Residue replacements in a nanobody designed against a bacterial peroxiredoxin

The target was a bacterial peroxiredoxin with this sequence: MANKLFMMLQNTTPSNPHALGAPFFQAAAAATMDYEVEVVLTADAGLLMKKGVAENLRVKEGSPKSVYDFIKDAYDAGVVFKVCTPALELNNFTKDDLIEECSGVVGGAYVVEMVMDDDVKTLSY

The starting nanobody, numbered sequentially rather than by an antibody scheme, was: QVQLQESGGGLVQAGGSLRLSCAASGNISSRAAMGWYRQAPGKEREFVAGINGNGGTRYADSVKGRFTISRDNAKNTVYLQMNSLKPEDTAVYYCAVLRLTIRYGLIREIYWGQGTQVTVSS

Predicted starting complex, target first:
């Protein structure tokens, strides 16, 4: 029985604020149910791991919580966040620009390894 | 109920070190996030450091490089190693345990210790 949830975020981007809630909610929920949870952000979704971005985004205008608050809640629940190399290159930022909650950078081979692992369930946004 | 027992506070000269401990007991997950906050006289309580169940850490900018948070999951105990202490670190330090639950959304509940005084003399 799989104990790990792997989420790939590609279309969860700052340009579509209404989509920024559910992935982090579901990641946090899975972590509170004691699943191992890892979220990899690629393409423009990787901007959510860049300093200064998520703290200035809200799912709904006027909400008291920022997207960064949701990221921090998920992180506090034990969710691991990583970004793909293309996200850095496409959006012109480096590892030094990453928020503290992001544990590192991975390549495409890492994503394939996780998707092909029979002990891992995957979810994509 | 969650109970938190802090220890390790005291008086120390600037440049010195202290190690704070906080043992958590009661109805709390061994994977719960734990951390430290502090409150100086006349100021609001501020975040110092946190550690989640898988060892991920966060630090306030004012303490990065000087303070190290760690935990012993078997004892449900969190530690704060405070090095290169400055007079501006003087405060009551509070242990905190975060409980996240899913009800009508994700609910953050913070449980607080009684606090331990840290005084850094110049």
């Amino acid at each position: 029985m799989a104990n790990k949830l792997f989420m790939m975020l590609q279309n969860t981007t700052p340009s579509n604020p209404h989509a920024l809630g559910a992935p982090f909610f579901q990641a946090a929920a899975a972590a509170t149910m004691d699943y191992e949870v890892e979220v990899v952000l690629t393409a423009d979704a990787g901007l959510l791991m860049k300093k200064g971005v998520a703290e200035n985004l809200r799912v709904k205008e006027g909400s008291p919580k920022s997207v960064y608050d949701f990221i921090k809640d998920a992180y506090d629940a034990g969710v691991v966040f990583k970004v793909c190399t293309p996200a850095l290159e496409l959006n012109n930022f480096t590892k030094d620009d990453l928020i503290e909650e992001c544990s590192g950078v991975v390549g495409g081979a890492y994503v394939v390894e996780m998707v092909m692992d029979d002990d891992v369930k995957t979810l994509s946004y | 109920q969650v109970q938190l027992q802090e220890s390790g506070g005291g008086l120390v000269q600037a440049g010195g070190s202290l190690r704070l401990s906080c043992a958590a007991s009661g109805n709390i997950s061994s994977r719960a996030a734990m951390g430290w906050y502090r409150q100086a006289p006349g100021k609001e309580r501020e975040f110092v450091a946190g550690i989640n169940g898988n060892g991920g850490t966060r630090y306030a900018d004012s303490v990065k490089g000087r303070f190290t948070i760690s935990r012993d999951n078997a004892k449900n105990t969190v530690y704060l190693q405070m090095n290169s202490l400055k007079p501006e670190d003087t405060a009551v330090y509070y242990c905190a345990v975060l409980r996240l639950t899913i009800r009508y959304g994700l609910i953050r509940e913070i449980y607080w210790g009684q606090g331990t005084q840290v005084t850094v003399s110049s």

All structures and changes in binding described here were predicted by computer, and none was measured.

The first variant combined Arg58Lys in CDR2 with Leu100Thr in CDR3, and the modelled interface deteriorated. In the starting design, which served as the reference, Arg58 formed a salt bridge with the target's Asp76 and lay against its Tyr75 and Glu101, while Leu100 touched its Asp76 and Ala77. The variant could not be placed reliably on the target. Lysine's shorter reach or threonine's smaller nonpolar surface may have been responsible.

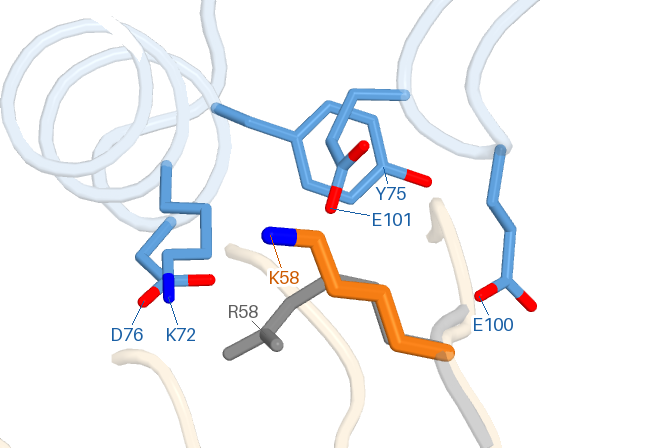
Arg58Lys laid onto the reference pose, with the old side chain gray, the new one orange and the target's Lys72, Tyr75, Asp76, Glu100 and Glu101 blue. Each close-up shows one of several predicted models, with close polar atoms joined by dashes; the text follows the consensus of the predictions, so the two can differ.

Arg108Ser, in CDR3, was predicted to be harmful. The arginine had made salt bridges with Asp73 and Asp76, which lie one turn apart on a target helix. Serine is short and uncharged, and the variant had no dependable pose, suggesting that this acidic patch needs a positive partner.

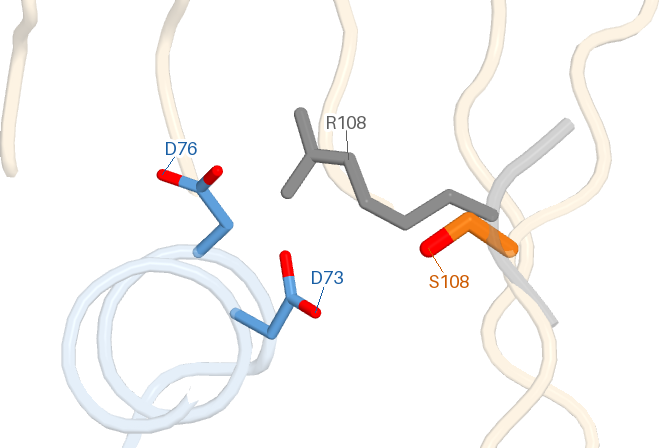
Arg108Ser beside the target's Asp73 and Asp76.

With Gly56Val in CDR2 and Ile102Val in CDR3, the modelled interface deteriorated. Gly56 had only grazed the target's Tyr75, and Ile102 had rested on its Ala29. No clear binding mode emerged, and this variant alone could not distinguish added bulk at 56 from lost bulk at 102.

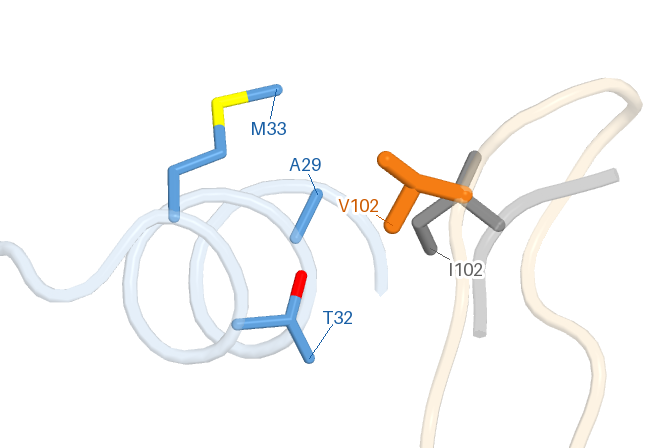
Ile102Val near the target's Ala29, Thr32 and Met33.

Ile102Leu was predicted to be harmless, though no improvement. Leucine kept the contact with the target's Ala29 and also reached its Phe25 and Met33, but the binder's Leu106 lost touch with the target's Ala28. The gain and loss may have cancelled, and the reference stayed the same.

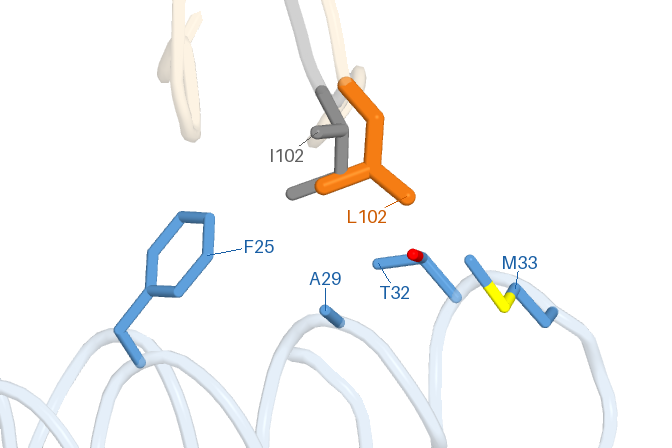
Ile102Leu among the target's Phe25, Ala29, Thr32 and Met33.

Gly105Ser, in CDR3, left the modelled interface about as good as before. Like glycine, serine only brushed the target's Phe25, and the binder's Leu106 again slipped off Ala28. A small side chain seemed to fit here without contributing, and it was not kept.

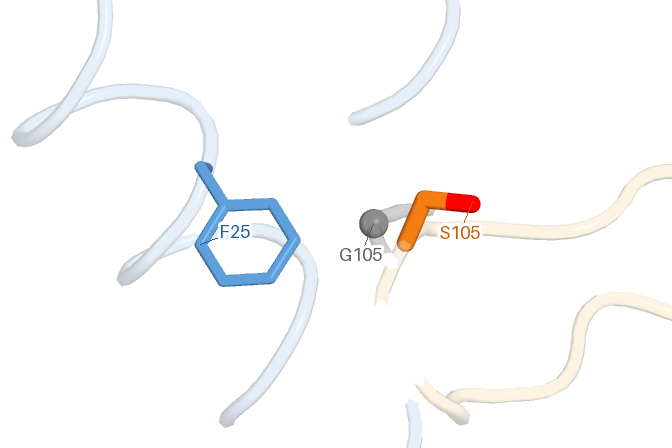
Gly105Ser next to the target's Phe25.

Tyr59His, in CDR2, improved the modelled interface greatly. Tyrosine had made a backbone hydrogen bond to Glu100 in a target loop; histidine preserved it and added a further hydrogen bond to the same residue. Its compact ring carries nitrogens that can donate hydrogen bonds, which probably suited this acidic neighbor. This variant became the reference.

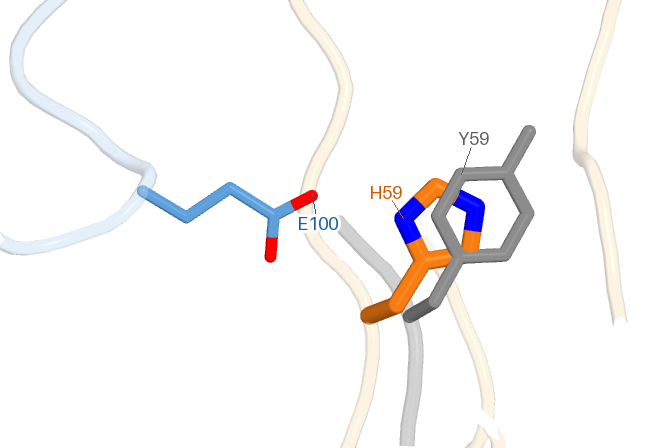
Tyr59His beside the target's Glu100.

Leu100Lys was predicted to be very harmful. The leucine had sat against the target's Ala77, and with lysine the complex could not be modelled with confidence. Although target aspartates were nearby, the position apparently called for a nonpolar side chain, perhaps because a charge is costly to bury against alanine.

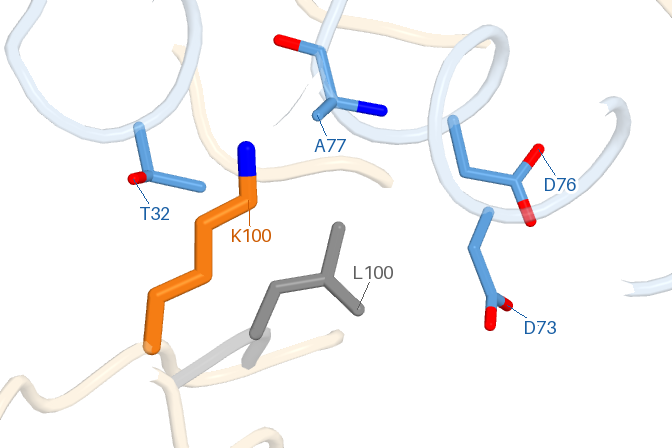
Leu100Lys laid onto the reference pose, near the target's Thr32, Asp73, Asp76 and Ala77.

With Leu100Phe, the modelled interface improved. Where leucine had touched only the target's Ala77, phenylalanine also reached Thr32 and Asp76, although the binder's Ile102 lost a contact with Phe25. The broad ring probably filled the space between the target's helices more fully. Phe100 joined His59 in the new reference.

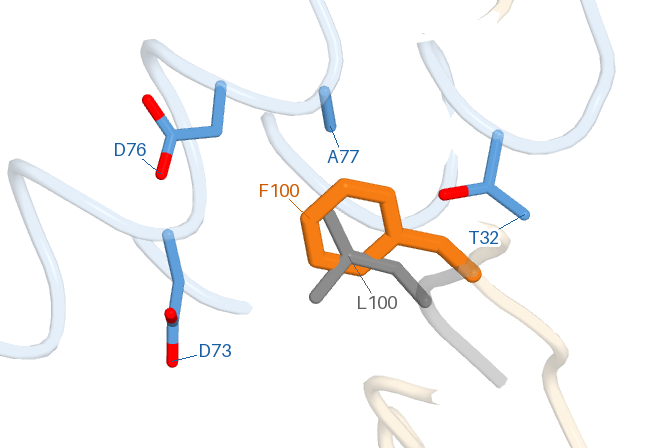
Leu100Phe among the target's Thr32, Asp73, Asp76 and Ala77.

Gly105Phe together with Arg108Tyr made the modelled interface deteriorate sharply. Gly105 had hardly met the target's Phe25, whereas Arg108 had paired with its Asp73 and Asp76. No trustworthy pose remained. Losing the positive charge fitted the Arg108Ser result, but crowding by a ring at 105 could also have contributed.

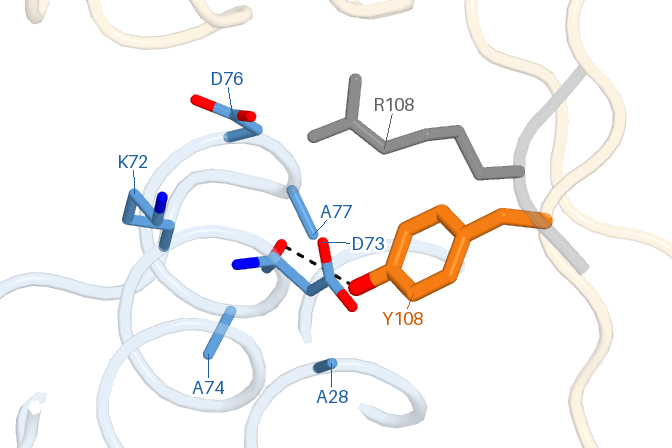
Arg108Tyr with the target's Ala28, Lys72, Asp73, Ala74, Asp76 and Ala77.

The pairing of Asn54Trp in CDR2 with Leu106Val in CDR3 was predicted to be very harmful. Asn54 had hydrogen-bonded to the backbone of the target's Gly78, whereas tryptophan merely leaned on that residue. Leu106 had covered the target's Phe25 and Ala28, while the shorter valine touched Ala28 and Ala29. Either the lost hydrogen bond or the lost contact with the aromatic ring could have mattered.

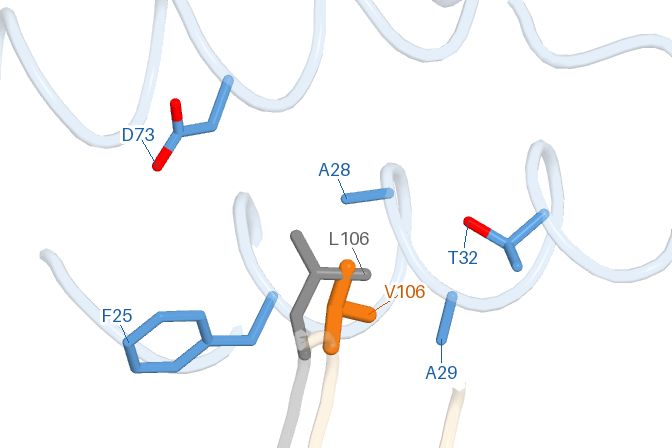
Leu106Val near the target's Phe25, Ala28, Ala29, Thr32 and Asp73.

Ile102Val on its own was predicted to be harmless and was not adopted. Valine touched the target's Ala29 and Thr32 just as isoleucine did. This pointed to Gly56Val as the likelier problem in the earlier pair, though the reference had since changed.

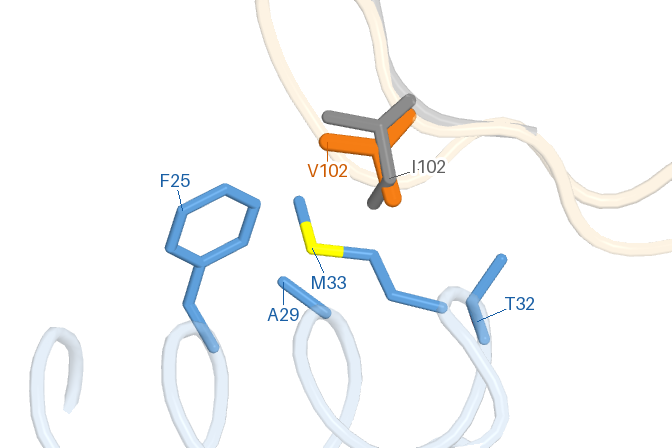
Ile102Val with the target's Phe25, Ala29, Thr32 and Met33.

Gly56Ala caused a large deterioration of the modelled interface. Alanine pressed on the target's Tyr75, which glycine had only skimmed, and the neighboring Thr57 lost its backbone hydrogen bond to that tyrosine. The binder's Arg58 left the target's Lys72 and gained salt bridges with Glu100 and Glu101, while the binder's Ser29 gained a hydrogen bond to the target's Asp34. Even a methyl group seemed enough to displace CDR2, and the new contacts did not compensate.

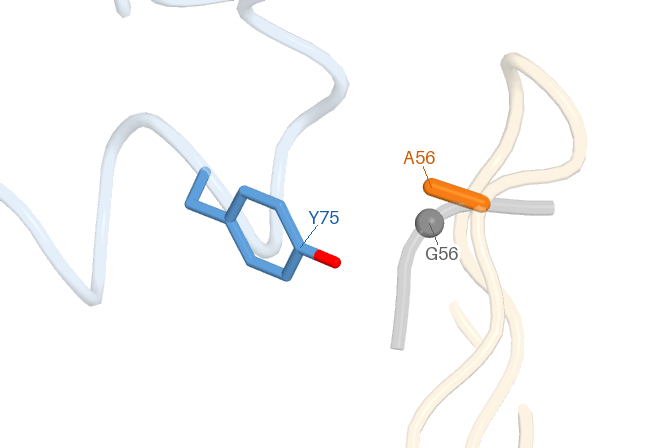
Gly56Ala against the target's Tyr75.

When Phe100Leu was combined with Thr101Leu in CDR3, the modelled interface deteriorated. Leu100 touched the target's Asp76 and Ala77 but not Thr32, and Leu101 made no lasting contact where threonine had grazed Thr32. The binder's Ile102 also traded Thr32 for Phe25, and its Leu106 picked up Asp73. The result agreed with the earlier advantage of phenylalanine, although a cost from Leu101 could not be excluded.

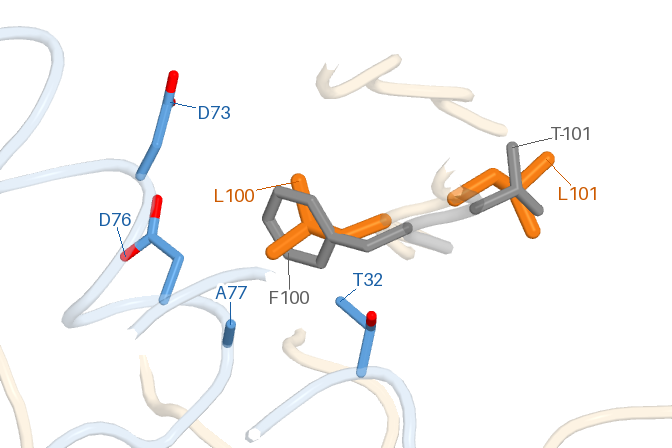
Phe100Leu and Thr101Leu near the target's Thr32, Asp73, Asp76 and Ala77.

Asn52Thr, in CDR2, was predicted to be very harmful. Asparagine had hydrogen-bonded to the backbone of the target's Tyr75 and touched Asp76 and Gly78; threonine simply lay against Tyr75. As with Gly56Ala, the binder's Thr57 lost its backbone hydrogen bond, and new contacts appeared with the target's Asp34 and Glu101, here also with Val80. The reach of the asparagine amide probably helped hold the loop in place.

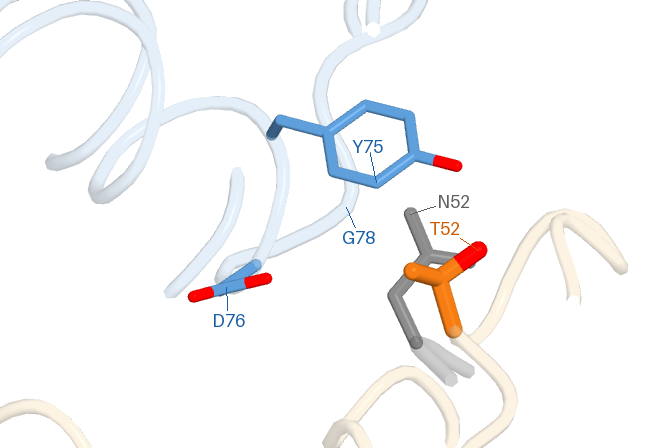
Asn52Thr beside the target's Tyr75, Asp76 and Gly78.

The modelled interface deteriorated severely with Arg58Lys and Leu106Asn. Arg58 had bridged to the target's Asp76 and lain against Tyr75, Glu101 and the like-charged Lys72, while Leu106 had covered Phe25 and Ala28. The variant's position on the target was uncertain. A polar amide is a poor match for that nonpolar patch, but its effect could not be separated from that of Lys58.

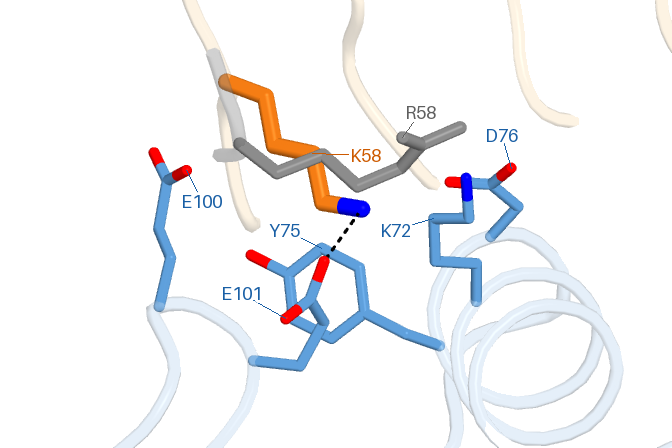
Arg58Lys among the target's Lys72, Tyr75, Asp76, Glu100 and Glu101.

Arg31Lys in CDR1 together with Arg108Lys was predicted to be helpful. Arg31 had paired with the target's Asp34 in the starting design, but it had no persistent contact in the reference, and neither did Lys31. Lys108 lay against the target's Asp73 and kept that salt bridge while giving up the one to Asp76, and the binder's Asn52 lost contact with Gly78. These contacts did not explain the gain, and neither replacement could be credited alone. Both entered the new reference.

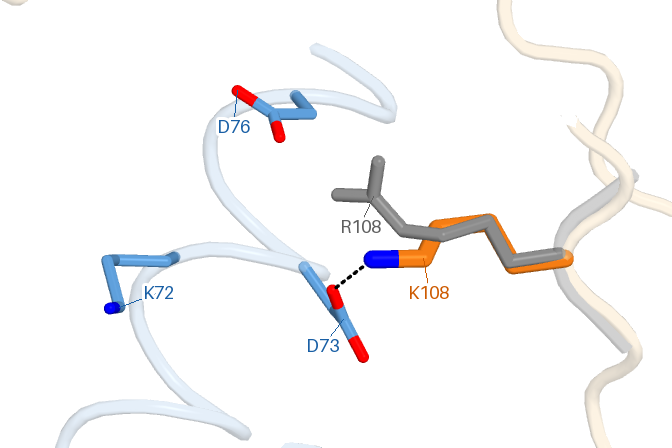
Arg108Lys near the target's Lys72, Asp73 and Asp76.

Gly56Lys with Lys108Glu made the modelled interface much worse, leaving no credible pose. Glutamate put a negative charge where lysine had paired with the target's Asp73, and lysine added a long side chain beside its Tyr75, where even alanine had been costly. Either repulsion or crowding might have been enough.

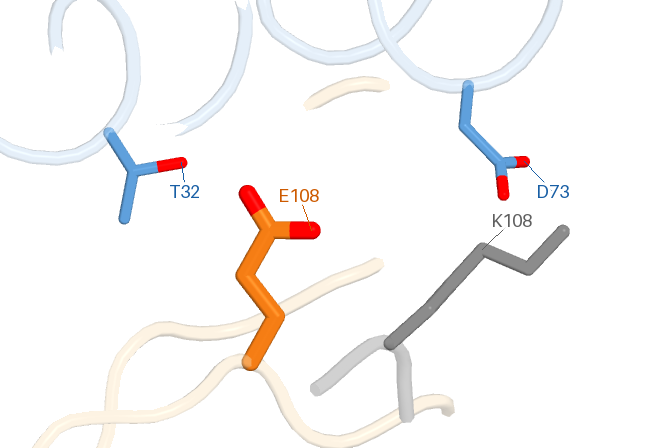
Lys108Glu laid onto the reference pose, near the target's Thr32 and Asp73.

Ile102Leu, made in the updated reference, was predicted to be harmless. Leucine retained the contacts with the target's Ala29 and Thr32 and added Met33, with no evident benefit, so isoleucine stayed.

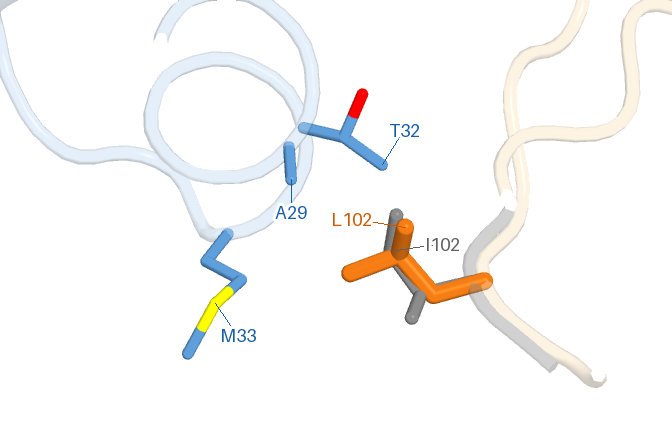
Ile102Leu beside the target's Ala29, Thr32 and Met33.

The best design overall carried Arg31Lys, Tyr59His, Leu100Phe and Arg108Lys. Its interface was modelled with confidence and predicted to be far better than that of the starting design. Its sequence was: QVQLQESGGGLVQAGGSLRLSCAASGNISSKAAMGWYRQAPGKEREFVAGINGNGGTRHADSVKGRFTISRDNAKNTVYLQMNSLKPEDTAVYYCAVLRFTIRYGLIKEIYWGQGTQVTVSS

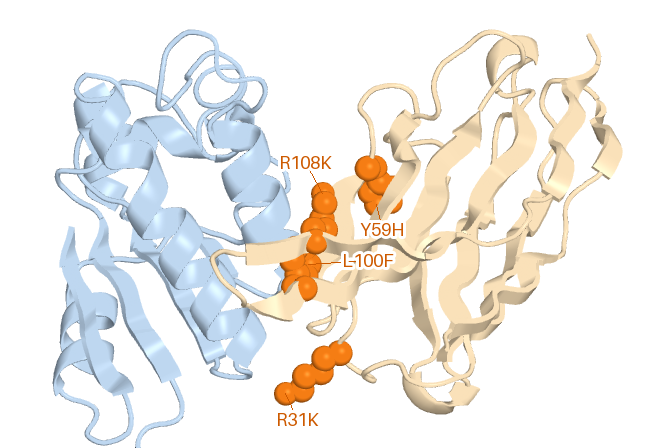
The final complex, with the target pale blue, the binder pale orange and the side chains that differ from the start as orange spheres.

Against this target, the predictions favored a CDR2 that hydrogen-bonds closely to the surface: Asn52 and the Thr57 backbone to the target's Tyr75, Asn54 to the backbone of its Gly78, and His59 to its Glu100. They favored glycine at binder position 56 and the retention of Arg58 opposite the target's Asp76, although Asn54 and Arg58 were only ever replaced alongside other residues.

In CDR3, the predictions favored nonpolar side chains against the target's helices: phenylalanine at 100 over Thr32 and Ala77, isoleucine, leucine or valine at 102 over Ala29, and, on less direct evidence, leucine at 106 over Phe25 and Ala28. They also favored a positive charge at 108 facing the target's Asp73. The replacements to avoid were those that added a side chain at 56, shortened Asn52, put a charged or small polar residue at 100, or removed or reversed the charge at 108.